A walk along one face of a COQ10 START domain protein

The target is a coenzyme Q-binding protein, a COQ10 START domain-containing protein from Caulobacterales; the sequence used may be one domain of it. Proteins of this family bind coenzyme Q, the greasy electron carrier of respiration. The binder is a minibinder of 90 residues.

Target sequence: MQRAVEHRIGVQAPAEVIWEVVSDFEGWTHWNPLYRRAEGVMKVGSTLVLEQHLPGQAPMVIQPVVQDWVPYEQLHWRSNRLGGFVTAIRYLEIEAMGPANATFSNGELFMGMLLRFVSRDERRRLKAAFTQMGEAVRDRAEAVWSERSSNPT

Starting binder sequence: SLAEAYASLFDAIFAKLIRQGMSEEELEDLMEAAREALLERFEERFPDGPTPEEKEEFLKEQIELFLKARGLVREEFAPYWEAIDEARRQ

The predicted pose of the binder on its target:
């Protein structure tokens, strides 16, 4: 049973740099094609306010709740879908592979009594959105790292 | 788990509809229409939100109405309803 949609990408930057990119919500407007604006704090139980731009759909504001986070490793948030009959856990995850090499995964896990009603078309749309975000995170993190490596202070 | 018990019930219902001649495209359209109708009724019935028990009872009622509208009966899926009841007790 497929309960998740995920994109995974290699990033030529330290995990710490990737974390700096994804944890700076105010900075998302500069690089993030999926979430053009983001407000909130990295605190379990707090509500984020995100302007979500899914491919082929009008932008919408979502207000998920921070589920869990670990510096340099992960951020998870929770939202309700289908009237609360489906819970979606959005996850951004970093796995260090070396001092300047990591994997960035971002996806969404679905649970609840109507999880079979998350449509094939919606899964495809989410996969496209998460791919665009994963590539944007990679590009931004590598640009930041390249700049720091060229101009150490 | 309770979510997996419901998923198995829905898989059995969808398999039955396919065996009766529904195409995969027709099934997808039906699923979308069904969830839209369910959400509209849910919001009308529970404007201030249901208890967890009310939410599950509502879902069971909607499944039975869906089956009836398709000429199916609850008893055709008895093992799946039993699995849901067992998952609920745990």
């Amino acid at each position: 049973m497929q309960r998740a949609v995920e994109h995974r990408i290699g990033v030529q930057a330290p995990a710490e740099v990737i974390w700096e990119v994804v944890s700076d919500f105010e900075g998302w407007t500069h690089w993030n094609p999926l979430y053009r604006r983001a407000e909130g704090v990295m605190k379990v139980g707090s509500t984020l306010v995100l302007e979500q731009h899914l491919p082929g759909q009008a932008p919408m504001v979502i207000q998920p709740v921070v589920q869990d986070w670990v510096p340099y490793e992960q951020l998870h948030w929770r939202s309700n879908r289908l009237g609360g009959f489906v819970t979606a856990i959005r996850y951004l995850e970093i796995e260090a592979m070396g001092p300047a090499n990591a994997t960035f995964s971002n996806g969404e896990l679905f649970m609840g009594m109507l999880l079979r009603f998350v449509s094939r078309d919606e899964r495809r749309r989410l996969k496209a959105a998460f791919t665009q975000m994963g590539e944007a995170v990679r590009d931004r993190a590598e640009a930041v790292w390249s700049e720091r490596s060229s101009n150490p202070t | 788990s309770l979510a997996e018990a419901y998923a198995s019930l829905f898989d059995a219902i969808f398999a039955k509809l396919i065996r009766q001649g529904m195409s995969e495209e027709e099934l997808e359209d039906l699923m979308e229409a069904a969830r839209e109708a369910l959400l509209e009724r849910f919001e009308e019935r529970f404007p201030d939100g249901p208890t967890p028990e009310e939410k599950e009872e509502f879902l069971k009622e909607q499944i039975e109405l869906f089956l009836k509208a398709r000429g199916l009966v609850r008893e055709e899926f008895a093992p799946y309803w039993e699995a849901i009841d067992e998952a609920r007790r745990q």

The site on the target has two main parts. One is a stretch running from Gly112 to Glu122, with Met113, Leu114, Leu115 and Phe117 supplying greasy surface and Arg116, Arg120, Asp121 and Glu122 supplying charge. The other is the loop of Leu82, Gly83 and Gly84, which leads into Phe85 on a strand. The target's Met1 lies at the edge. The binder covered this site with three helices: helix 1 ran along Met113, Arg116 and Phe117, helix 2 spanned from Arg120 to Phe85, and helix 3 covered Phe85 and Met113.

Both the structures and the verdicts on binding were computed, the verdicts from how good each predicted interface looked; nothing was measured at the bench. Each variant below was compared with the parent sequence, meaning the best design up to that point.

The first variant carried the swap E28D. Predicted binding was essentially unchanged, and the parent sequence stayed as it was. Residue 28 sits on helix 2 of the binder, where the Glu side chain hydrogen-bonded to the backbone of the target's Arg120. The shorter Asp made a salt bridge with Arg120 instead. Elsewhere, the binder's Glu4 gained a salt bridge with the target's Arg3, and Lys55 gained contact with Met113. Both side chains are acidic, which probably explains why either suited a spot beside an arginine.

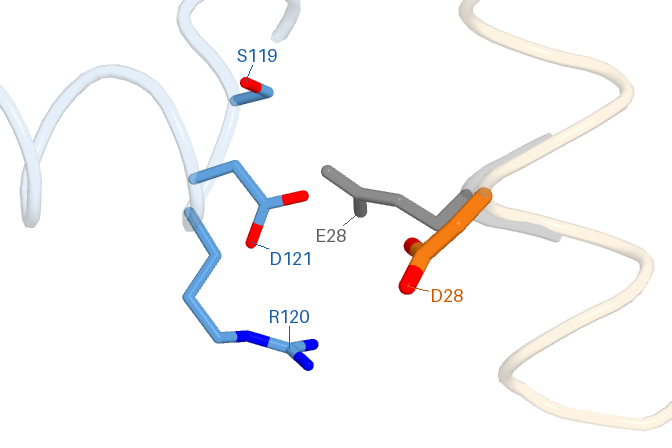
The E28D swap beside target residues Ser119, Arg120 and Asp121, with the old side chain in gray, the new one in orange and the target in blue. Here and below, any dashes link polar atoms that lie close in one sampled model; the description keeps to bonds found in a majority of the models.

The same position was tried again with E28L. Computed binding went down, and Glu28 was kept. Leu is close to Glu in size but has no charge and cannot form a hydrogen bond through its side chain. The bond to the backbone of Arg120 was therefore lost, and the model could not place the new side chain with confidence. The likely reason is that a greasy group had little to offer at this polar, charged edge of the target.

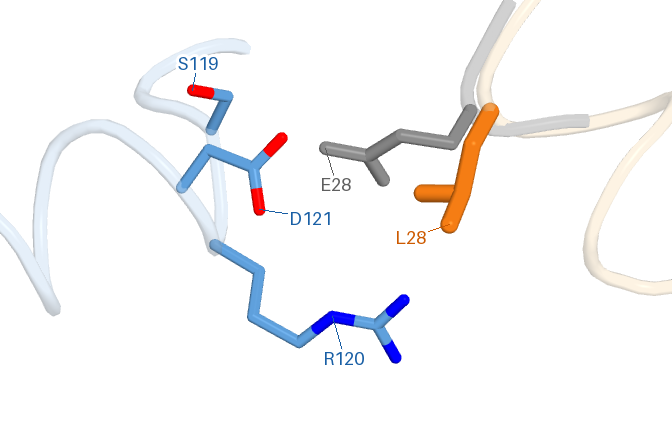
The E28L swap on helix 2, near target residues Ser119, Arg120 and Asp121.

The next variant combined two swaps, Y6F on helix 1 and K55W on helix 3. Predicted affinity fell sharply, and neither was carried forward. In the parent sequence, Tyr6 packed against the target's Met113, while Lys55 hydrogen-bonded to the backbone of Gly84 and lay along Phe85. Neither new side chain was placed confidently. Y6F removes only a hydroxyl, whereas K55W trades a flexible, charged chain for a bulky ring and gives up the hydrogen bond to Gly84. That makes the Trp a natural suspect, but the swaps were made together and the blame cannot be divided.

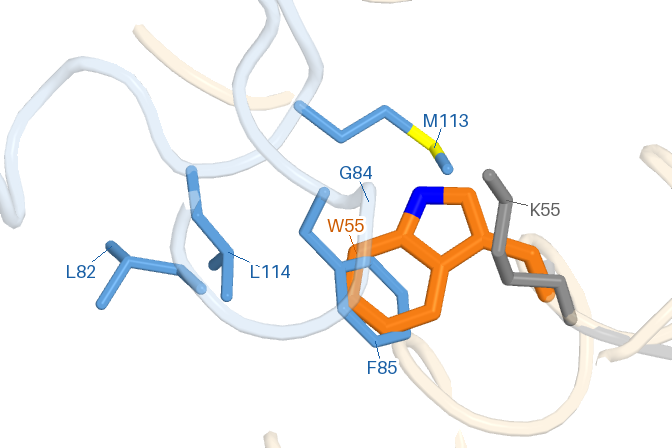
The K55W swap, laid onto the pose of the earlier design, with target residues Leu82, Gly84, Phe85, Met113 and Leu114.

A single swap on helix 1 followed, A7V. It was predicted to boost binding, and Val7 entered the parent sequence. Ala7 had rested against the target's Met1. Val7 lightly touched a wider set of neighbors: Met1, Gly112, Met113 and Leu115. On helix 2, Met31 gained contact with Arg116, while Glu56 on helix 3 lost its contact with Met113. A modest increase in greasy surface probably suited this mostly nonpolar patch.

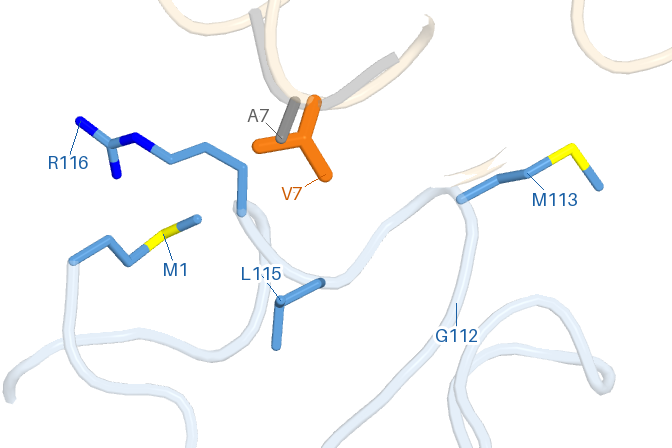
The A7V swap among target residues Met1, Gly112, Met113, Leu115 and Arg116.

Helix 3 was changed next, with L59Y. Computed binding went down by a large margin, so Leu59 remained. This residue sat where the two halves of the site meet, touching Phe85, Met113 and Leu114 at once. Tyr is larger and carries a hydroxyl, and its position could not be modelled with confidence. The space between those three greasy residues was probably too tight, or too nonpolar, for it.

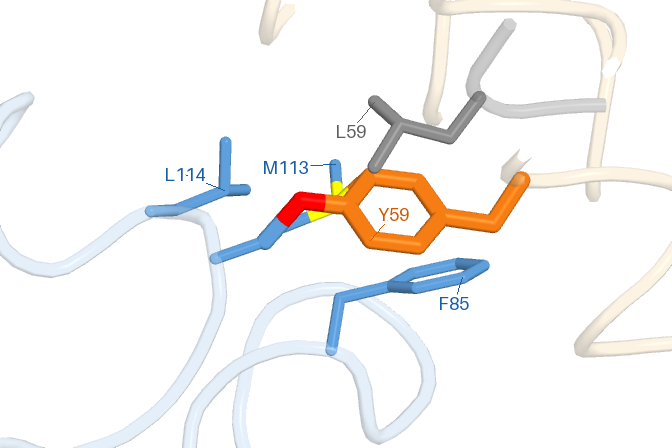
The L59Y swap facing target residues Phe85, Met113 and Leu114.

The neighboring residue was then altered by F58E. This too was predicted to diminish binding greatly, and Phe58 was retained. Phe58 had only grazed the target's Phe85, and Glu58 made no steady contact with the target at all. Two contacts on helix 2 also disappeared, Met31 with Arg116 and Leu38 with Leu114. The direct loss was small for so large a drop; a plausible inference is that a charge was poorly tolerated beside the greasy part of the interface.

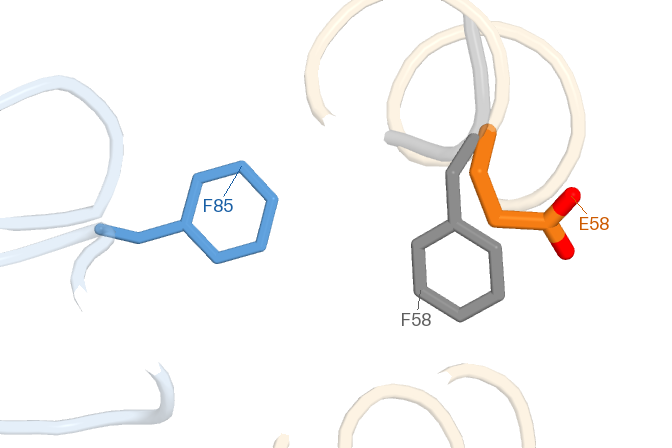
The F58E swap on helix 3, near target residue Phe85.

Position 6 came up again, this time alone, as Y6L. Predicted binding was reduced, and Tyr6 stayed. Leu6 still packed against the target's Met113, as Tyr6 had, so the list of contacts does not account for the drop. Leu is smaller and lacks the aromatic ring, and it may simply have covered the flexible Met113 less well.

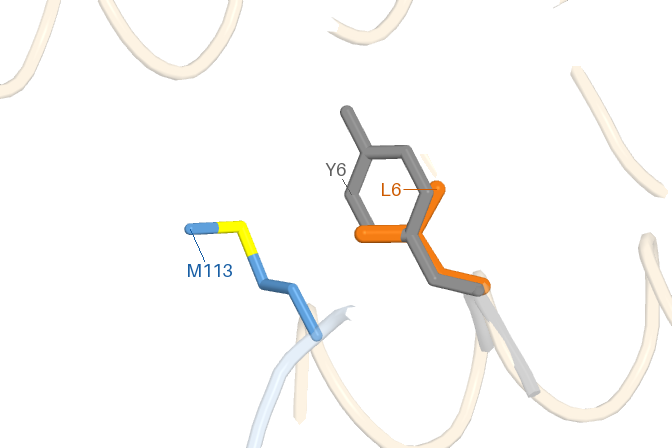
The Y6L swap against target residue Met113.

Another small residue on helix 1 was enlarged by A3L. Predicted affinity fell, and Ala3 was kept. Ala3 had packed on the target's Gly112 and Met113, and Leu3 touched the same pair. Farther off, Glu28 gained contact with Ser119 and Met31 lost its contact with Arg116. With the local contacts preserved, the extra bulk evidently brought no predicted benefit; it may have been too much for a close approach to Gly112.

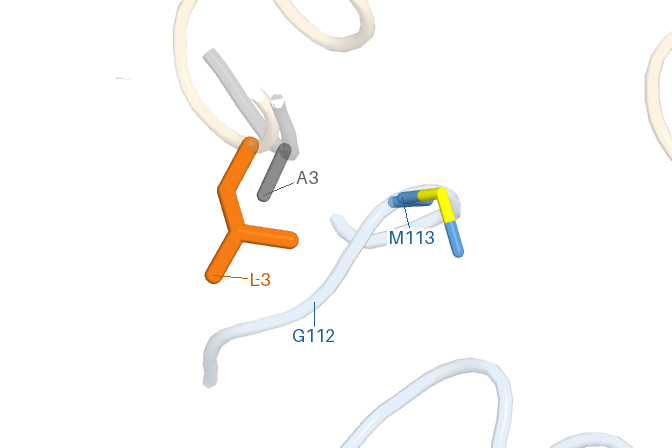
The A3L swap beside target residues Gly112 and Met113.

One residue closer to the start of the binder, the variant carried L2F. Computed binding dropped steeply, and the parent sequence kept Leu2. In the parent, Leu2 just brushed the target's Met113 near the end of helix 1. Phe2 could not be placed with confidence. Phe is as greasy as Leu but bulkier, so size is the likelier problem, although the contacts do not show where it would have clashed.

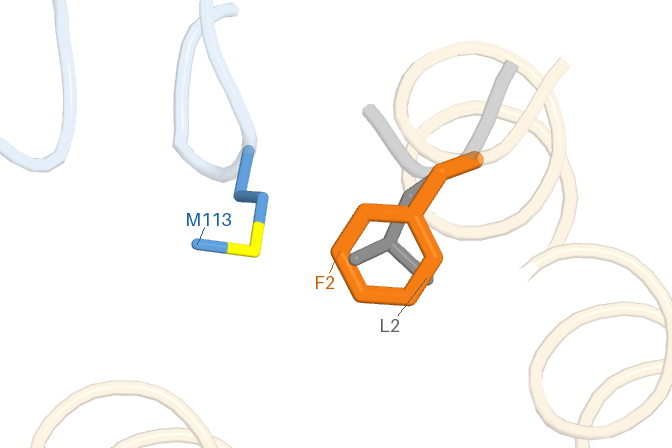
The L2F swap, laid onto the pose of the earlier design, near target residue Met113.

Two swaps arrived together in the next variant, F10V on helix 1 and R35Q on helix 2. Together they were predicted to weaken binding severely, and both were dropped. Phe10 had packed on the target's Leu114, Arg116 and Phe117; Val10 kept only Arg116. Arg35 had touched Leu82 and Phe117, hydrogen-bonded to the backbone of Phe117 and formed a salt bridge with Glu122; Gln35 kept only Leu82. Leu38 also lost Leu114, while Phe58 gained Phe85. Lost greasy surface and lost charge pairing both fit the result, but this variant cannot separate them.

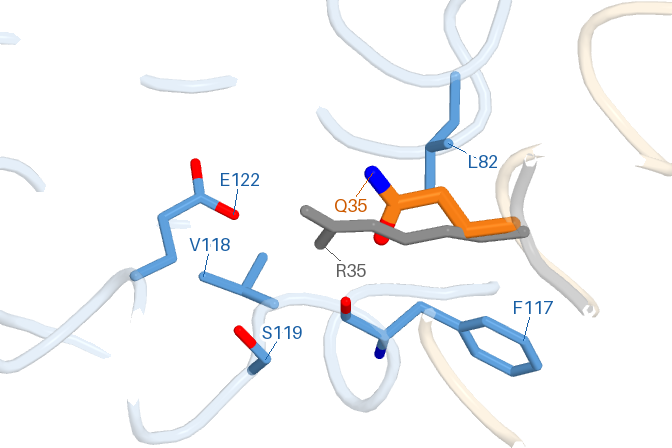
The R35Q swap with target residues Leu82, Phe117, Val118, Ser119 and Glu122.

Position 35 was then changed alone, by R35W. Predicted binding was reduced, and Arg35 remained. Trp35 packed on the target's Leu82 and Leu114, but the contact with Phe117, the hydrogen bond to its backbone and the salt bridge with Glu122 were gone. Nearby, Leu39 lost its contact with Leu82. The large ring apparently did not make up for the positive charge that had been paired with Glu122.

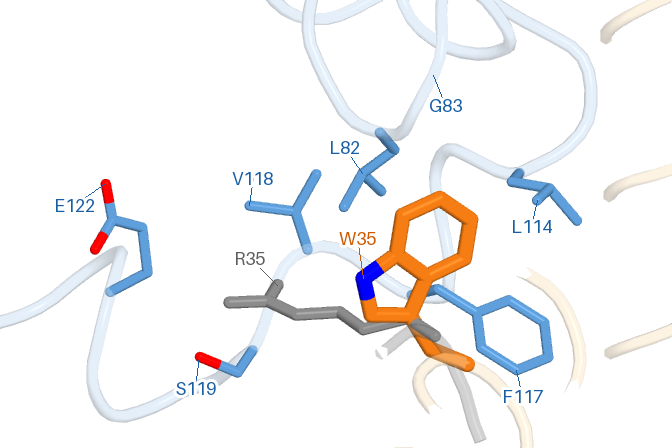
The R35W swap among target residues Leu82, Gly83, Leu114, Phe117, Val118, Ser119 and Glu122.

Attention returned to position 7 with V7W. Computed binding fell far below that of the parent sequence, and Val7 was kept. Val7 had lightly touched the target's Met1, Gly112, Met113 and Leu115, whereas Trp7 had no confidently modelled position. Both side chains are nonpolar, so the likely difference is size: the patch seemed to have room for a few extra carbons but not for a double ring.

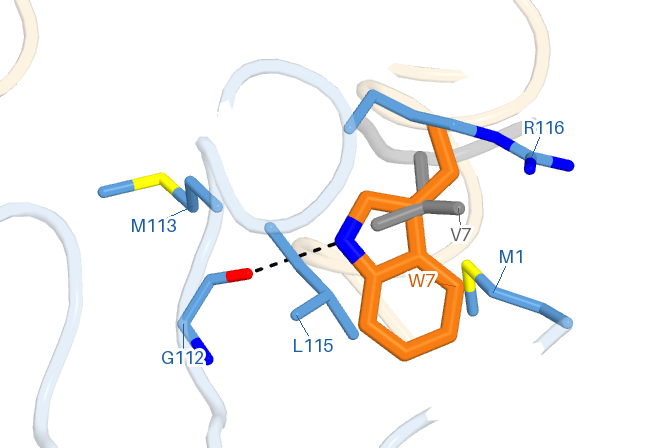
The V7W swap with target residues Met1, Gly112, Met113, Leu115 and Arg116.

Position 59 was also revisited, with L59Q. The predicted loss of binding was again large, and Leu59 stayed. Gln is not far from Leu in size, but its end is a polar amide. The contacts Leu59 made with the target's Phe85, Met113 and Leu114 were not confidently replaced. A polar group placed among three greasy neighbors, with no partner evident, is a reasonable explanation.

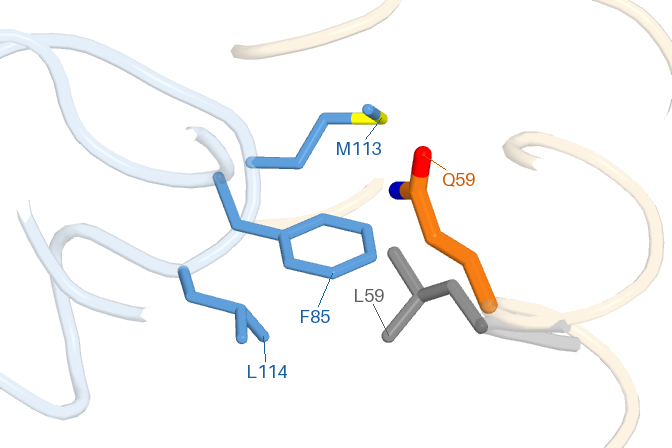
The L59Q swap, laid onto the pose of the earlier design, facing target residues Phe85, Met113 and Leu114.

The next variant changed two aromatic residues of helix 1, with the swaps F10I and F14Y. Predicted affinity fell by a wide margin, and the parent sequence kept both Phe residues. Ile10 held on to the target's Arg116 but lost Leu114 and Phe117. Tyr14 likewise kept Arg116 and lost Phe117. Met31 on helix 2 let go of Arg116 as well. The shared loss was greasy contact with Phe117, which probably mattered, though the share due to each swap is unknown.

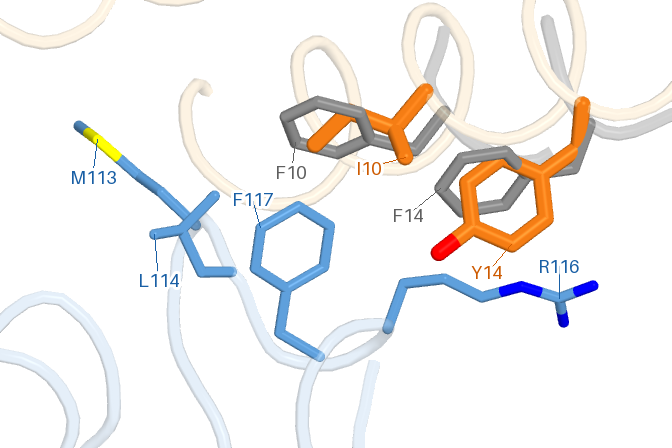
The F10I and F14Y swaps near target residues Met113, Leu114, Arg116 and Phe117.

Helix 2 then received two swaps at once, M31I and E36A. Predicted binding was improved, and both joined the parent sequence. Met31 had packed on the target's Arg116 and Phe117; Ile31 kept Phe117 only. Residue 36 had no steady contact with the target before or after. Elsewhere, Val7 and Asp11 gained packing on Arg116, and Glu32 gained Ser119. Perhaps the more compact Ile left Arg116 freer to meet helix 1, but the two swaps were not tested apart.

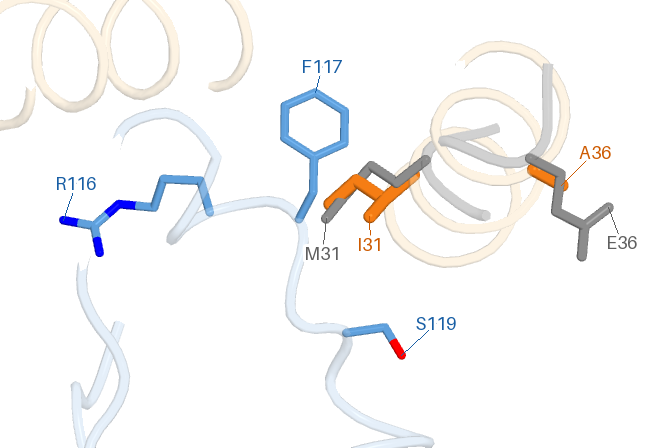
The M31I and E36A swaps near target residues Arg116, Phe117 and Ser119.

With those in place, the next variant carried L38F. Computed binding went up, and Phe38 was carried forward. Leu38, on helix 2, had packed on the target's Phe85 and Leu114, and Phe38 touched the same two residues. The one recorded loss was packing between Phe14 and Arg116. A larger, flat aromatic side chain probably covered Phe85 and Leu114 more fully than Leu had.

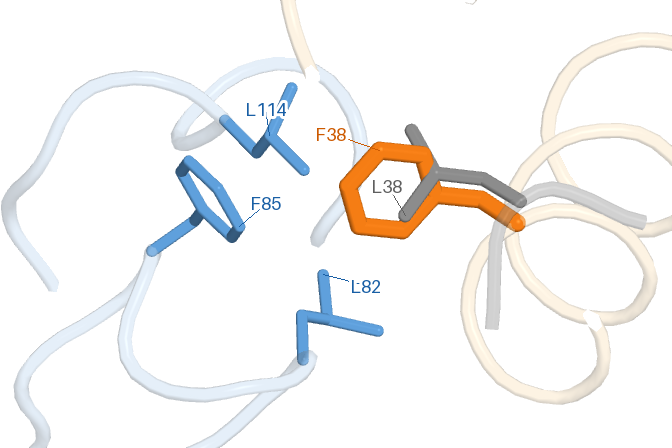
The L38F swap against target residues Leu82, Phe85 and Leu114.

Two positions were changed in the following variant, V7I on helix 1 and A34Y on helix 2. The pair was predicted to diminish binding, and neither was adopted. Ile7 kept Val7's contacts with the target's Met1 and Arg116 and added Leu115. Tyr34 packed on Phe117, just as Ala34 had. Nothing in these contacts explains the drop. Added bulk at either position could be responsible, and the variant does not show which.

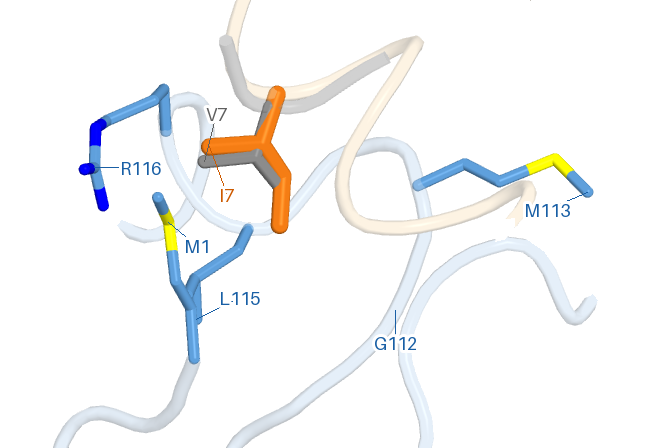
The V7I swap with target residues Met1, Gly112, Met113, Leu115 and Arg116.

The best design was therefore the parent sequence that already held Phe38. It differs from the start by A7V, M31I, E36A and L38F, and its predicted binding was far better than that of the starting design.

Best binder sequence: SLAEAYVSLFDAIFAKLIRQGMSEEELEDLIEAARAAFLERFEERFPDGPTPEEKEEFLKEQIELFLKARGLVREEFAPYWEAIDEARRQ

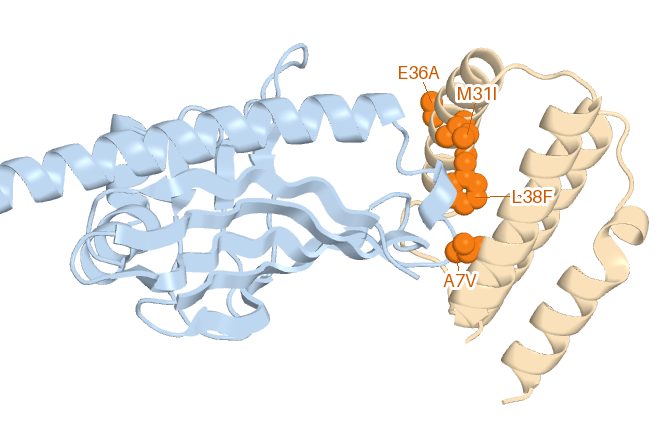
The whole complex, with the target in pale blue, the binder in pale orange and the side chains that differ from the start as orange spheres.

Taken together, the predictions favor a binder that gives this target a greasy center with charged residues at its rim. At the center, Phe10 and Phe14 cover the target's Phe117, Phe38 covers Phe85 and Leu114, and Leu59 fits between Phe85, Met113 and Leu114. Position 59 wants a nonpolar side chain of Leu's size, since both Tyr and Gln were predicted to cost a great deal. Position 38 favors an aromatic ring over Leu. Positions 10 and 14 appear to want Phe, though their replacements were only tried alongside other swaps.

Along helix 1, fit matters as much as greasiness. Position 7 favors Val over both the smaller Ala and the much larger Trp, position 3 favors Ala over Leu, and position 2 favors Leu over Phe. Position 6 favors Tyr over Leu. On helix 2, Ile31 with Ala36 did better as a pair than Met31 with Glu36.

At the rim, position 35 wants Arg, which reaches both Glu122 and the backbone of Phe117, and position 28 wants an acid near Arg120, with Glu and Asp about equal. Lys55 bonds to the backbone of Gly84, and its replacement by Trp was tested only together with Y6F. What the predictions advise against is a polar group at position 59, a charge at position 58, a greasy residue at position 28, and large side chains where helix 1 runs close to Gly112 and Met113.